Client: My target is a C2 domain-containing protein from Glomeraceae, possibly just one domain of it. The site combines strands and loops.

Target: MTKGTLTVIVVSAKGLKNADDVGKSDPYVRLWVDDVDSQRTTTKVGTLDPIWNETFKFPITHQNKLHFKIWDSDAPEKEGKDDKLASGSIDLKNVFEKGSEEKTHELTHNLGFSKDGVITFKLTFAPSA

Starting 75-residue minibinder: DEEELRVLLAYFARLHNKLRRILYDLRQAIIAKANSSSGKERKRLQYEIEALIDEAEDIITFIGETYEDIMKALQ

Folding the sequences together gives this model.
């Protein structure tokens, strides 16, 4: 079993679309490798092409995928529920083998789906000593 | 690998128990909403119900992935 520390940089997304209107969104990313600890980026206000460059670390013992969801924060309306803009997962096999990987993932859950909608991660893996 | 199978089976059992707790919490939130006369409290409970459903879907995804991992380890 692969053990160590996965470092994930959530770099950016491009081409996000809001299914309900053509206005701008306040996106953030929630990411996780198992059921215990999810982590999230900050919210980028008023953009469909957010740049985060935010770093997260996950301990790896048996996990083999990074899962993510991209949400539109409804902060001005506190009673509203955040809308999910996209979701997906990244297989970690390559980063475990190569030590690092830059992955640009096509977004498939956006109702305004376009071939140009993407999210970019930079992954590194440090095996346990 | 026997150690890998033990880890995956323990994880599978934990996911199963977590889903049962989510379903319990979901039932309690639905009952609380049905008994609430406050519009604000009912809206808060509706958000909680929707969040619990989303969490359950995530757990179900992990269960399926863990099952696949178990089947691979048995080969």

Consultant: All structures and binding outcomes here are computed, not measured. Each binder mutant is compared with the parent sequence, meaning the best design so far.

Client: Binder Asp54, in helix 2, forms a salt bridge with target Lys81. Is p.Asp54Tyr better, worse or the same for binding?

Consultant: Worse, by prediction. No reliable pose emerges, possibly because tyrosine cannot supply the negative charge.

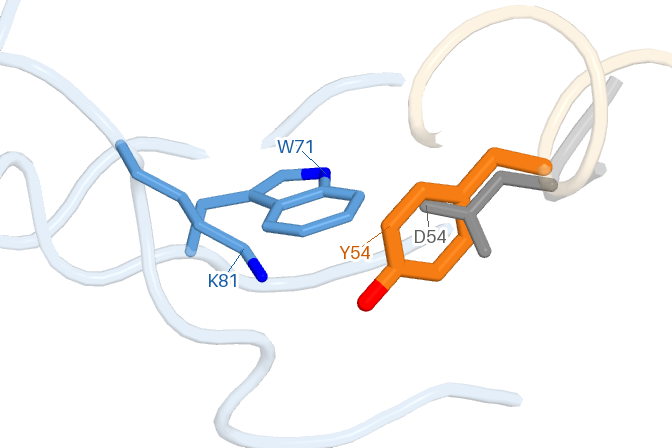
Mutation p.Asp54Tyr near target Trp71 and Lys81, with the old side chain gray, the new orange and target residues blue. These views use one predicted model apiece and draw its polar contacts as dashes; the description keeps to bonds found in a majority of the models.

Client: Binder Tyr11, in helix 1, rests against target His62. Would p.Tyr11Phe compromise the hold?

Consultant: Unlikely; the predicted hold tightens, and this becomes the parent sequence. Phenylalanine also meets target His62, so the contacts leave the gain unexplained.

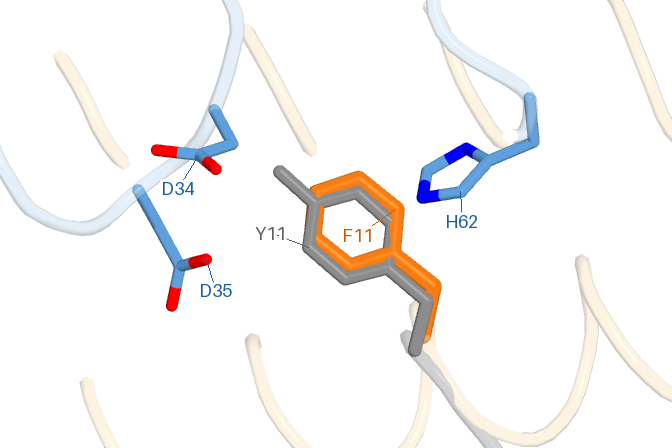
Mutation p.Tyr11Phe near target Asp34, Asp35 and His62.

Client: Binder Glu3 pairs with target Lys3, and binder Tyr47 lies against target Glu79 and Gly80. True or false: p.Glu3Lys with p.Tyr47Leu weakens binding.

Consultant: True, predicted binding is much weaker. The new lysine has no lasting partner, and leucine only grazes target Lys81. Charge reversal may hurt, but either mutation could be responsible.

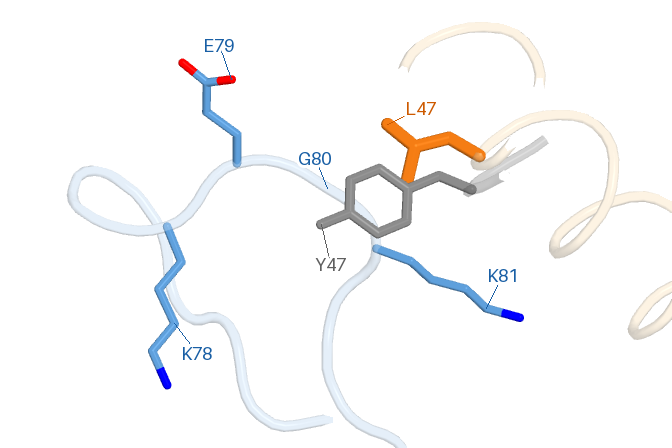
Mutation p.Tyr47Leu near target Glu79, Gly80 and Lys81.

Client: Binder Val7 touches target Met1 and His62, while binder Lys43 pairs with target Glu79. Does p.Val7Leu with p.Lys43Arg reduce affinity?

Consultant: Yes, predicted affinity falls sharply. Both mutations preserve chemical character while adding bulk, but without a trustworthy pose the cause is unclear.

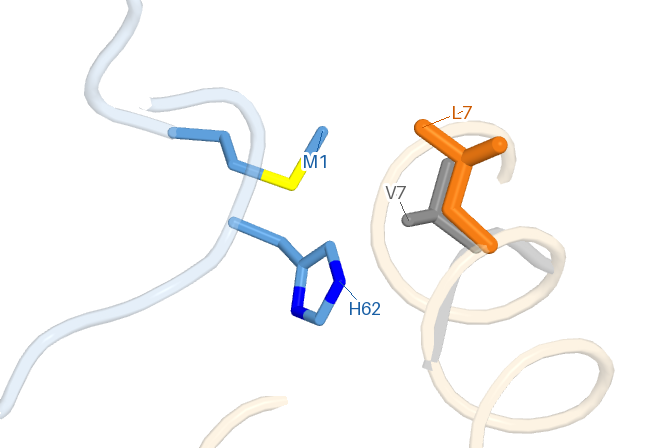
Mutation p.Val7Leu overlaid on the parent pose, near target Met1 and His62.

Client: Binder Tyr47 contacts target Glu79 and Gly80; binder Phe62 covers target Trp32 through Asp35, plus His67. Should I worry that p.Tyr47Asn with p.Phe62Leu might wreck binding?

Consultant: No, predicted binding improves greatly, and both enter the parent sequence. Asparagine hydrogen-bonds to the backbone of target Glu79, while leucine keeps only target Asp34 and Asp35. Binder Phe11, Asp54 and Asp58 gain packing against target Asp34, Trp71 and Trp32 respectively, although binder Lys18 loses its salt bridge to target Asp35. The smaller side chains may together let the helices settle better.

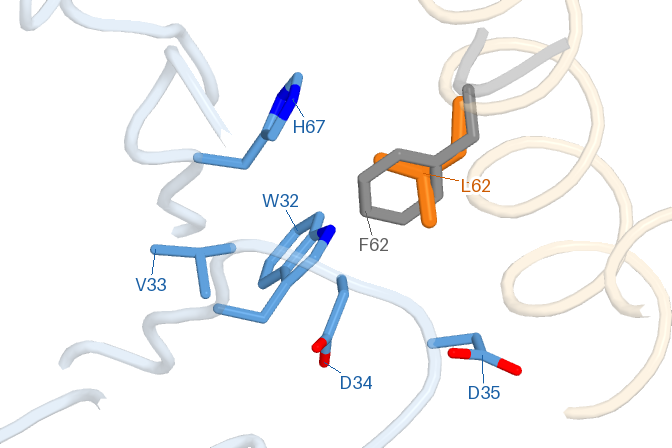
Mutation p.Phe62Leu near target Trp32 through Asp35 and His67.

Client: Binder Arg14 forms a salt bridge with target Asp35, whose backbone hydrogen-bonds to binder Lys18. Is p.Arg14Val with p.Lys18Tyr a gain, a loss or neutral?

Consultant: A large predicted loss, with no dependable pose. Removing two positive charges from helix 1 probably suits this acidic loop poorly.

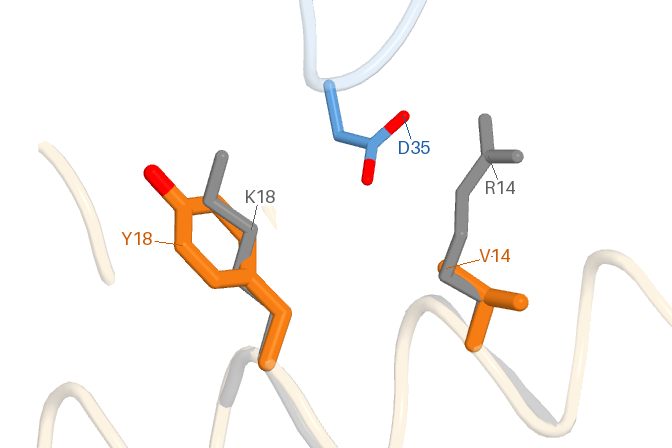
Mutations p.Arg14Val and p.Lys18Tyr overlaid on the parent pose, near target Asp35.

Client: Binder Phe11 touches target Asp34 and His62; binder Glu65 touches target Lys65 and hydrogen-bonds to target His67. Is p.Phe11Tyr with p.Glu65Asn better, worse or the same?

Consultant: About the same in the predictions, so neither is kept. Tyrosine retains both contacts, while asparagine keeps the packing but loses the hydrogen bond. Binder Leu62 now reaches target His67, perhaps compensating.

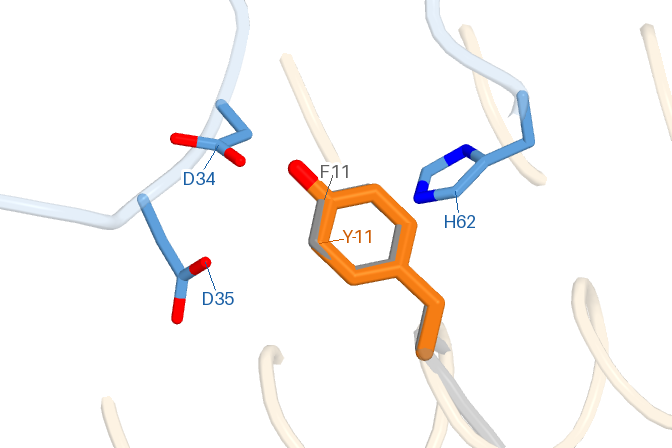
Mutation p.Phe11Tyr near target Asp34, Asp35 and His62.

Client: Binder Asp58 leans on target Trp32 and pairs with target Lys69; binder Leu62 meets target Asp34 and Asp35. Would p.Asp58Ser with p.Leu62Met compromise the hold?

Consultant: Yes, the modelled hold suffers badly. Serine hydrogen-bonds to target Lys69, and methionine touches target Trp32 and Asp34. The lost salt bridge, the shifted packing or both may be responsible.

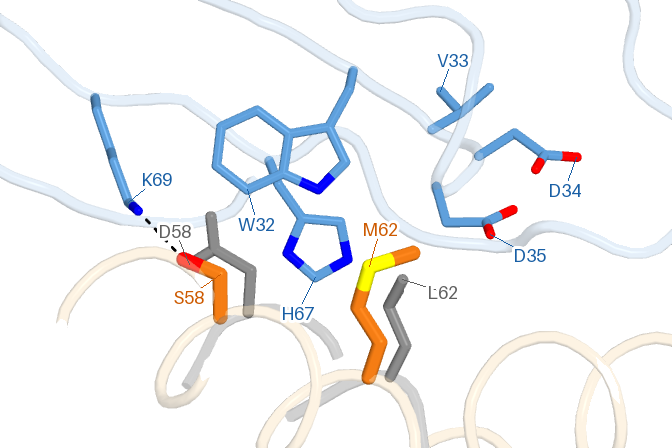
Mutations p.Asp58Ser and p.Leu62Met near target Trp32 through Asp35, His67 and Lys69.

Client: Binder Lys43 now only brushes target Glu79, while binder Asp58 engages target Trp32 and Lys69. True or false: p.Lys43Phe with p.Asp58Ile weakens binding.

Consultant: True, it is predicted to be far weaker, with no convincing pose. Losing the acid at binder position 58 is again a suspect, though it is not changed alone.

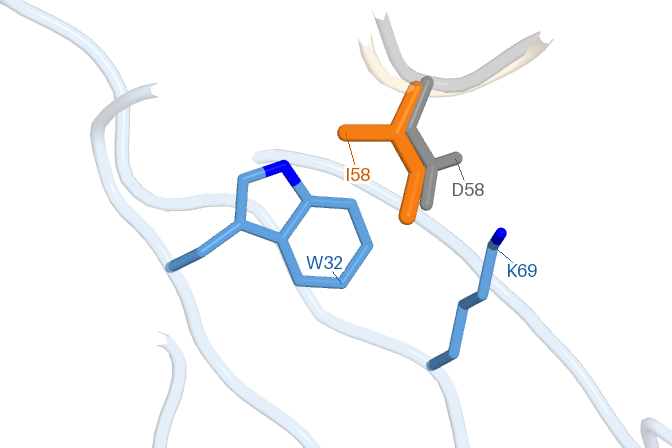
Mutation p.Asp58Ile overlaid on the parent pose, near target Trp32 and Lys69.

Client: Binder Glu65 contacts target Lys65 and His67. Does p.Glu65Tyr reduce affinity?

Consultant: Yes, computed affinity drops steeply, and the pose is uncertain. Since the mutant carrying asparagine here holds steady, a bulky ring against this strand seems a likelier problem than the missing charge.

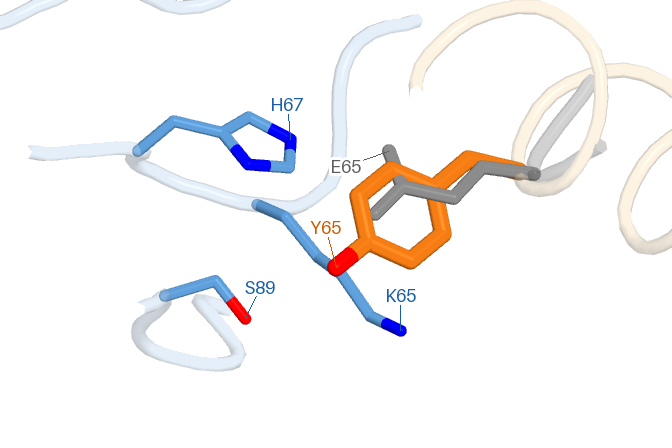
Mutation p.Glu65Tyr overlaid on the parent pose, near target Lys65, His67 and Ser89.

Client: Binder Glu55 has no consistent target contact. I'm worried p.Glu55Gln might wreck binding. Should I be?

Consultant: No, predicted binding barely moves, and the parent sequence stays. Glutamine finds no partner either, so this charge appears dispensable.

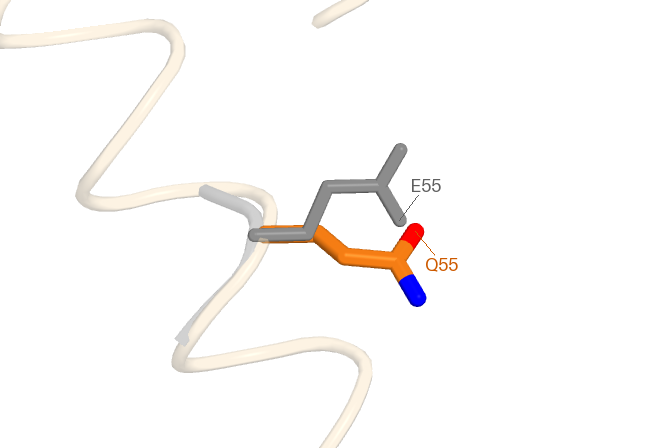
Mutation p.Glu55Gln, with no target residue close enough to draw.

Client: Binder Arg14 pairs with target Asp35. Label p.Arg14Ile as gain, loss or neutral.

Consultant: Loss, and a large one by prediction, without a credible pose. Binder Lys18 is unchanged this time, so the arginine itself seems to matter, probably through its salt bridge.

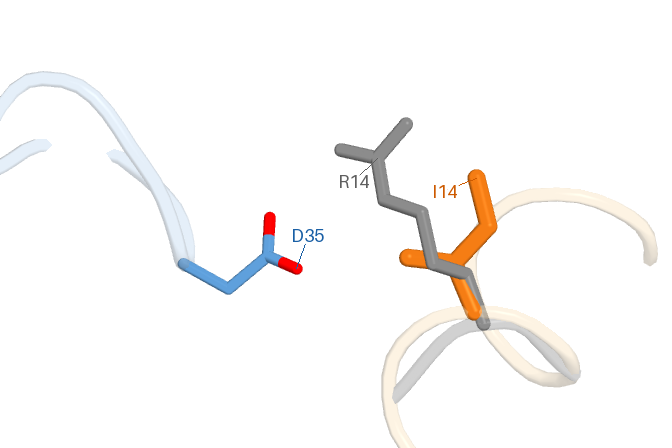
Mutation p.Arg14Ile overlaid on the parent pose, near target Asp35.

Client: Binder Phe11 meets target Asp34 and His62, while binder Ala73, late in helix 2, has no stable target contact. Is p.Phe11Tyr with p.Ala73Val better, worse or the same?

Consultant: Better, by prediction, and both join the parent sequence. Tyrosine keeps the same partners and valine gains none, so contacts do not explain it. Given the earlier advantage of phenylalanine, valine may help indirectly, but no mutant isolates it.

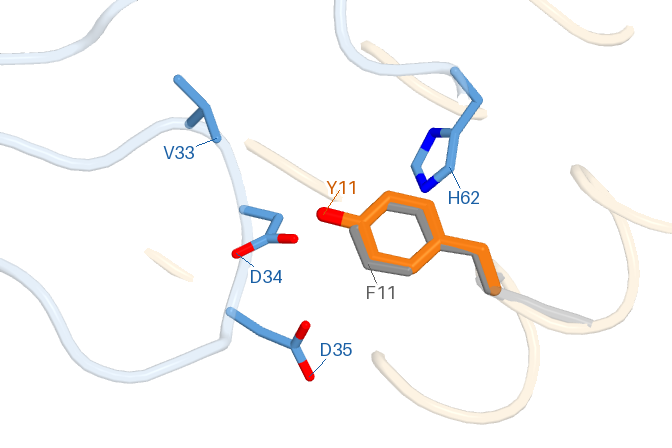
Mutation p.Phe11Tyr near target Val33, Asp34, Asp35 and His62.

Client: Binder Leu62 sits against target Asp34 and Asp35. Would p.Leu62Ile compromise the hold?

Consultant: Yes, the predicted hold loosens greatly. Isoleucine keeps only target Asp34. It matches leucine in size but branches closer to the backbone, which suggests that shape matters here.

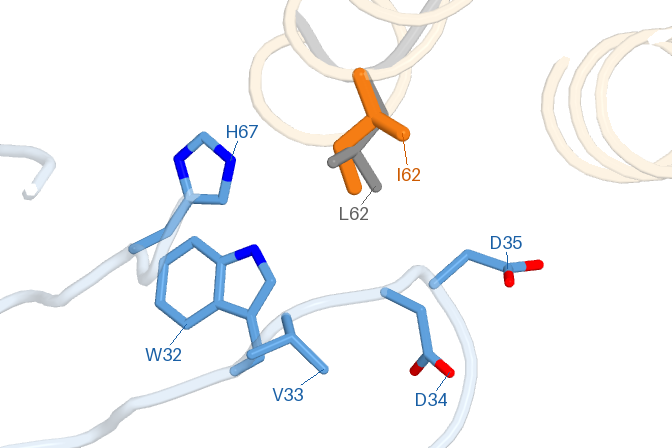
Mutation p.Leu62Ile near target Trp32 through Asp35 and His67.

Client: Binder Glu4 touches target Met1; binder Asp54 now bridges target Lys69 and Lys84 and rests on target Trp71. True or false: p.Glu4Met with p.Asp54Arg weakens binding.

Consultant: True, modelled binding is much weaker, and the binder sits differently. Methionine meets target Thr2, Gly4 and Ser128, while arginine has no steady partner. Repulsion from the two lysines is plausible, though methionine may contribute.

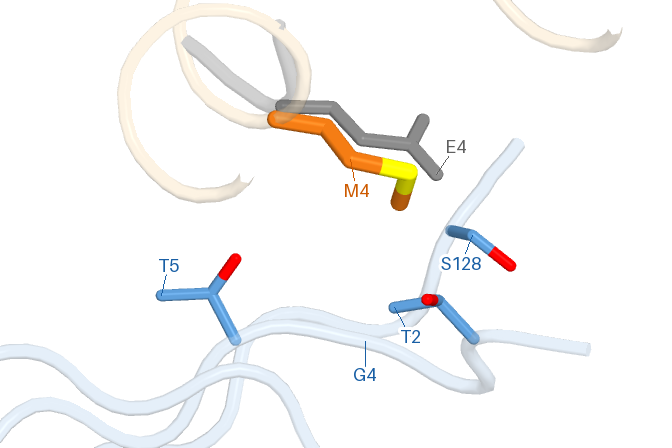
Mutation p.Glu4Met, with the old binder overlaid on the new pose, near target Thr2, Gly4, Thr5 and Ser128.

Client: Binder Asn47 now just skims target Glu79 through Lys81, and binder Leu62 contacts target Asp34 and Asp35. Does p.Asn47Tyr with p.Leu62Phe reduce affinity?

Consultant: Yes, predicted affinity decreases greatly. Tyrosine lies against target Glu79 through Lys81, phenylalanine regains its broad footprint, and binder Lys18 and Glu65 form salt bridges with target Asp35 and Lys65. Yet binder Asp54 and Asp58 lose their packing against target Trp71 and Trp32, which may matter more than the added contacts.

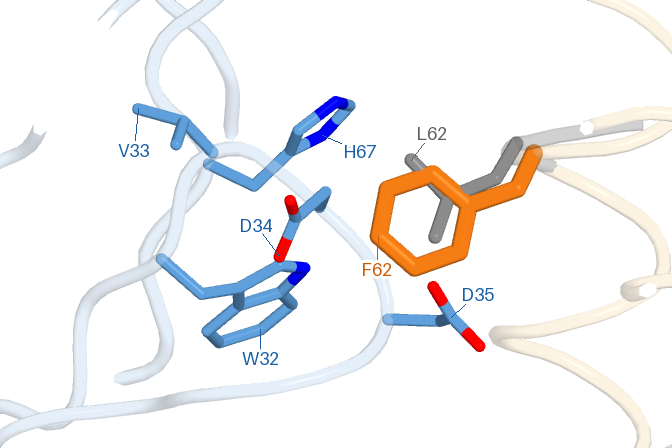
Mutation p.Leu62Phe near target Trp32 through Asp35 and His67.

Client: Which design is best overall?

Consultant: The one carrying p.Tyr47Asn, p.Phe62Leu and p.Ala73Val, with binder position 11 back at tyrosine. It is predicted to bind far better than the start, with a confidently modelled interface.

Final sequence: DEEELRVLLAYFARLHNKLRRILYDLRQAIIAKANSSSGKERKRLQNEIEALIDEAEDIITLIGETYEDIMKVLQ

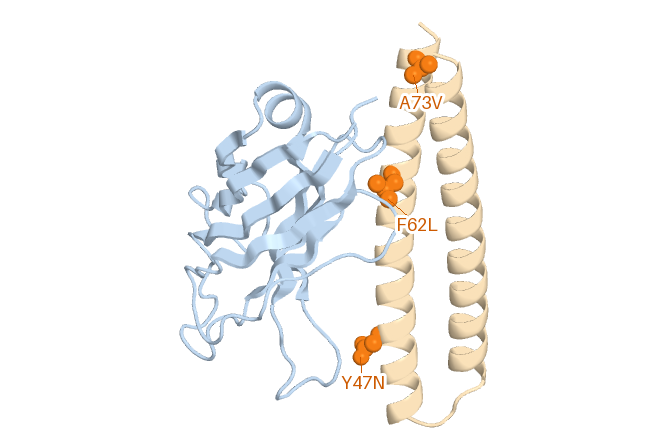
The final complex, with the target pale blue, the binder pale orange and side chains that differ from the start as orange spheres.

Client: What does this target want from a binder?

Consultant: On helix 1, the predictions favor positive side chains facing target Asp35, especially binder Arg14, with Lys18 alongside. They also favor keeping an aromatic ring at binder position 11, against target Asp34 and His62.

On helix 2, they favor acidic Asp54 and Asp58, which together meet target Lys69, Lys84, Trp71 and Trp32. Leucine suits binder position 62, in combination with asparagine at 47. Binder Glu65 and Asp69 supply hydrogen bonds to target His67 and Asn64.

They argue against hydrophobic replacements at binder position 14, removing the acid at 54 and probably 58, isoleucine at 62, tyrosine at 65, and aromatic rings at both 47 and 62. Matching charge and shape appears to count for more than adding contacts.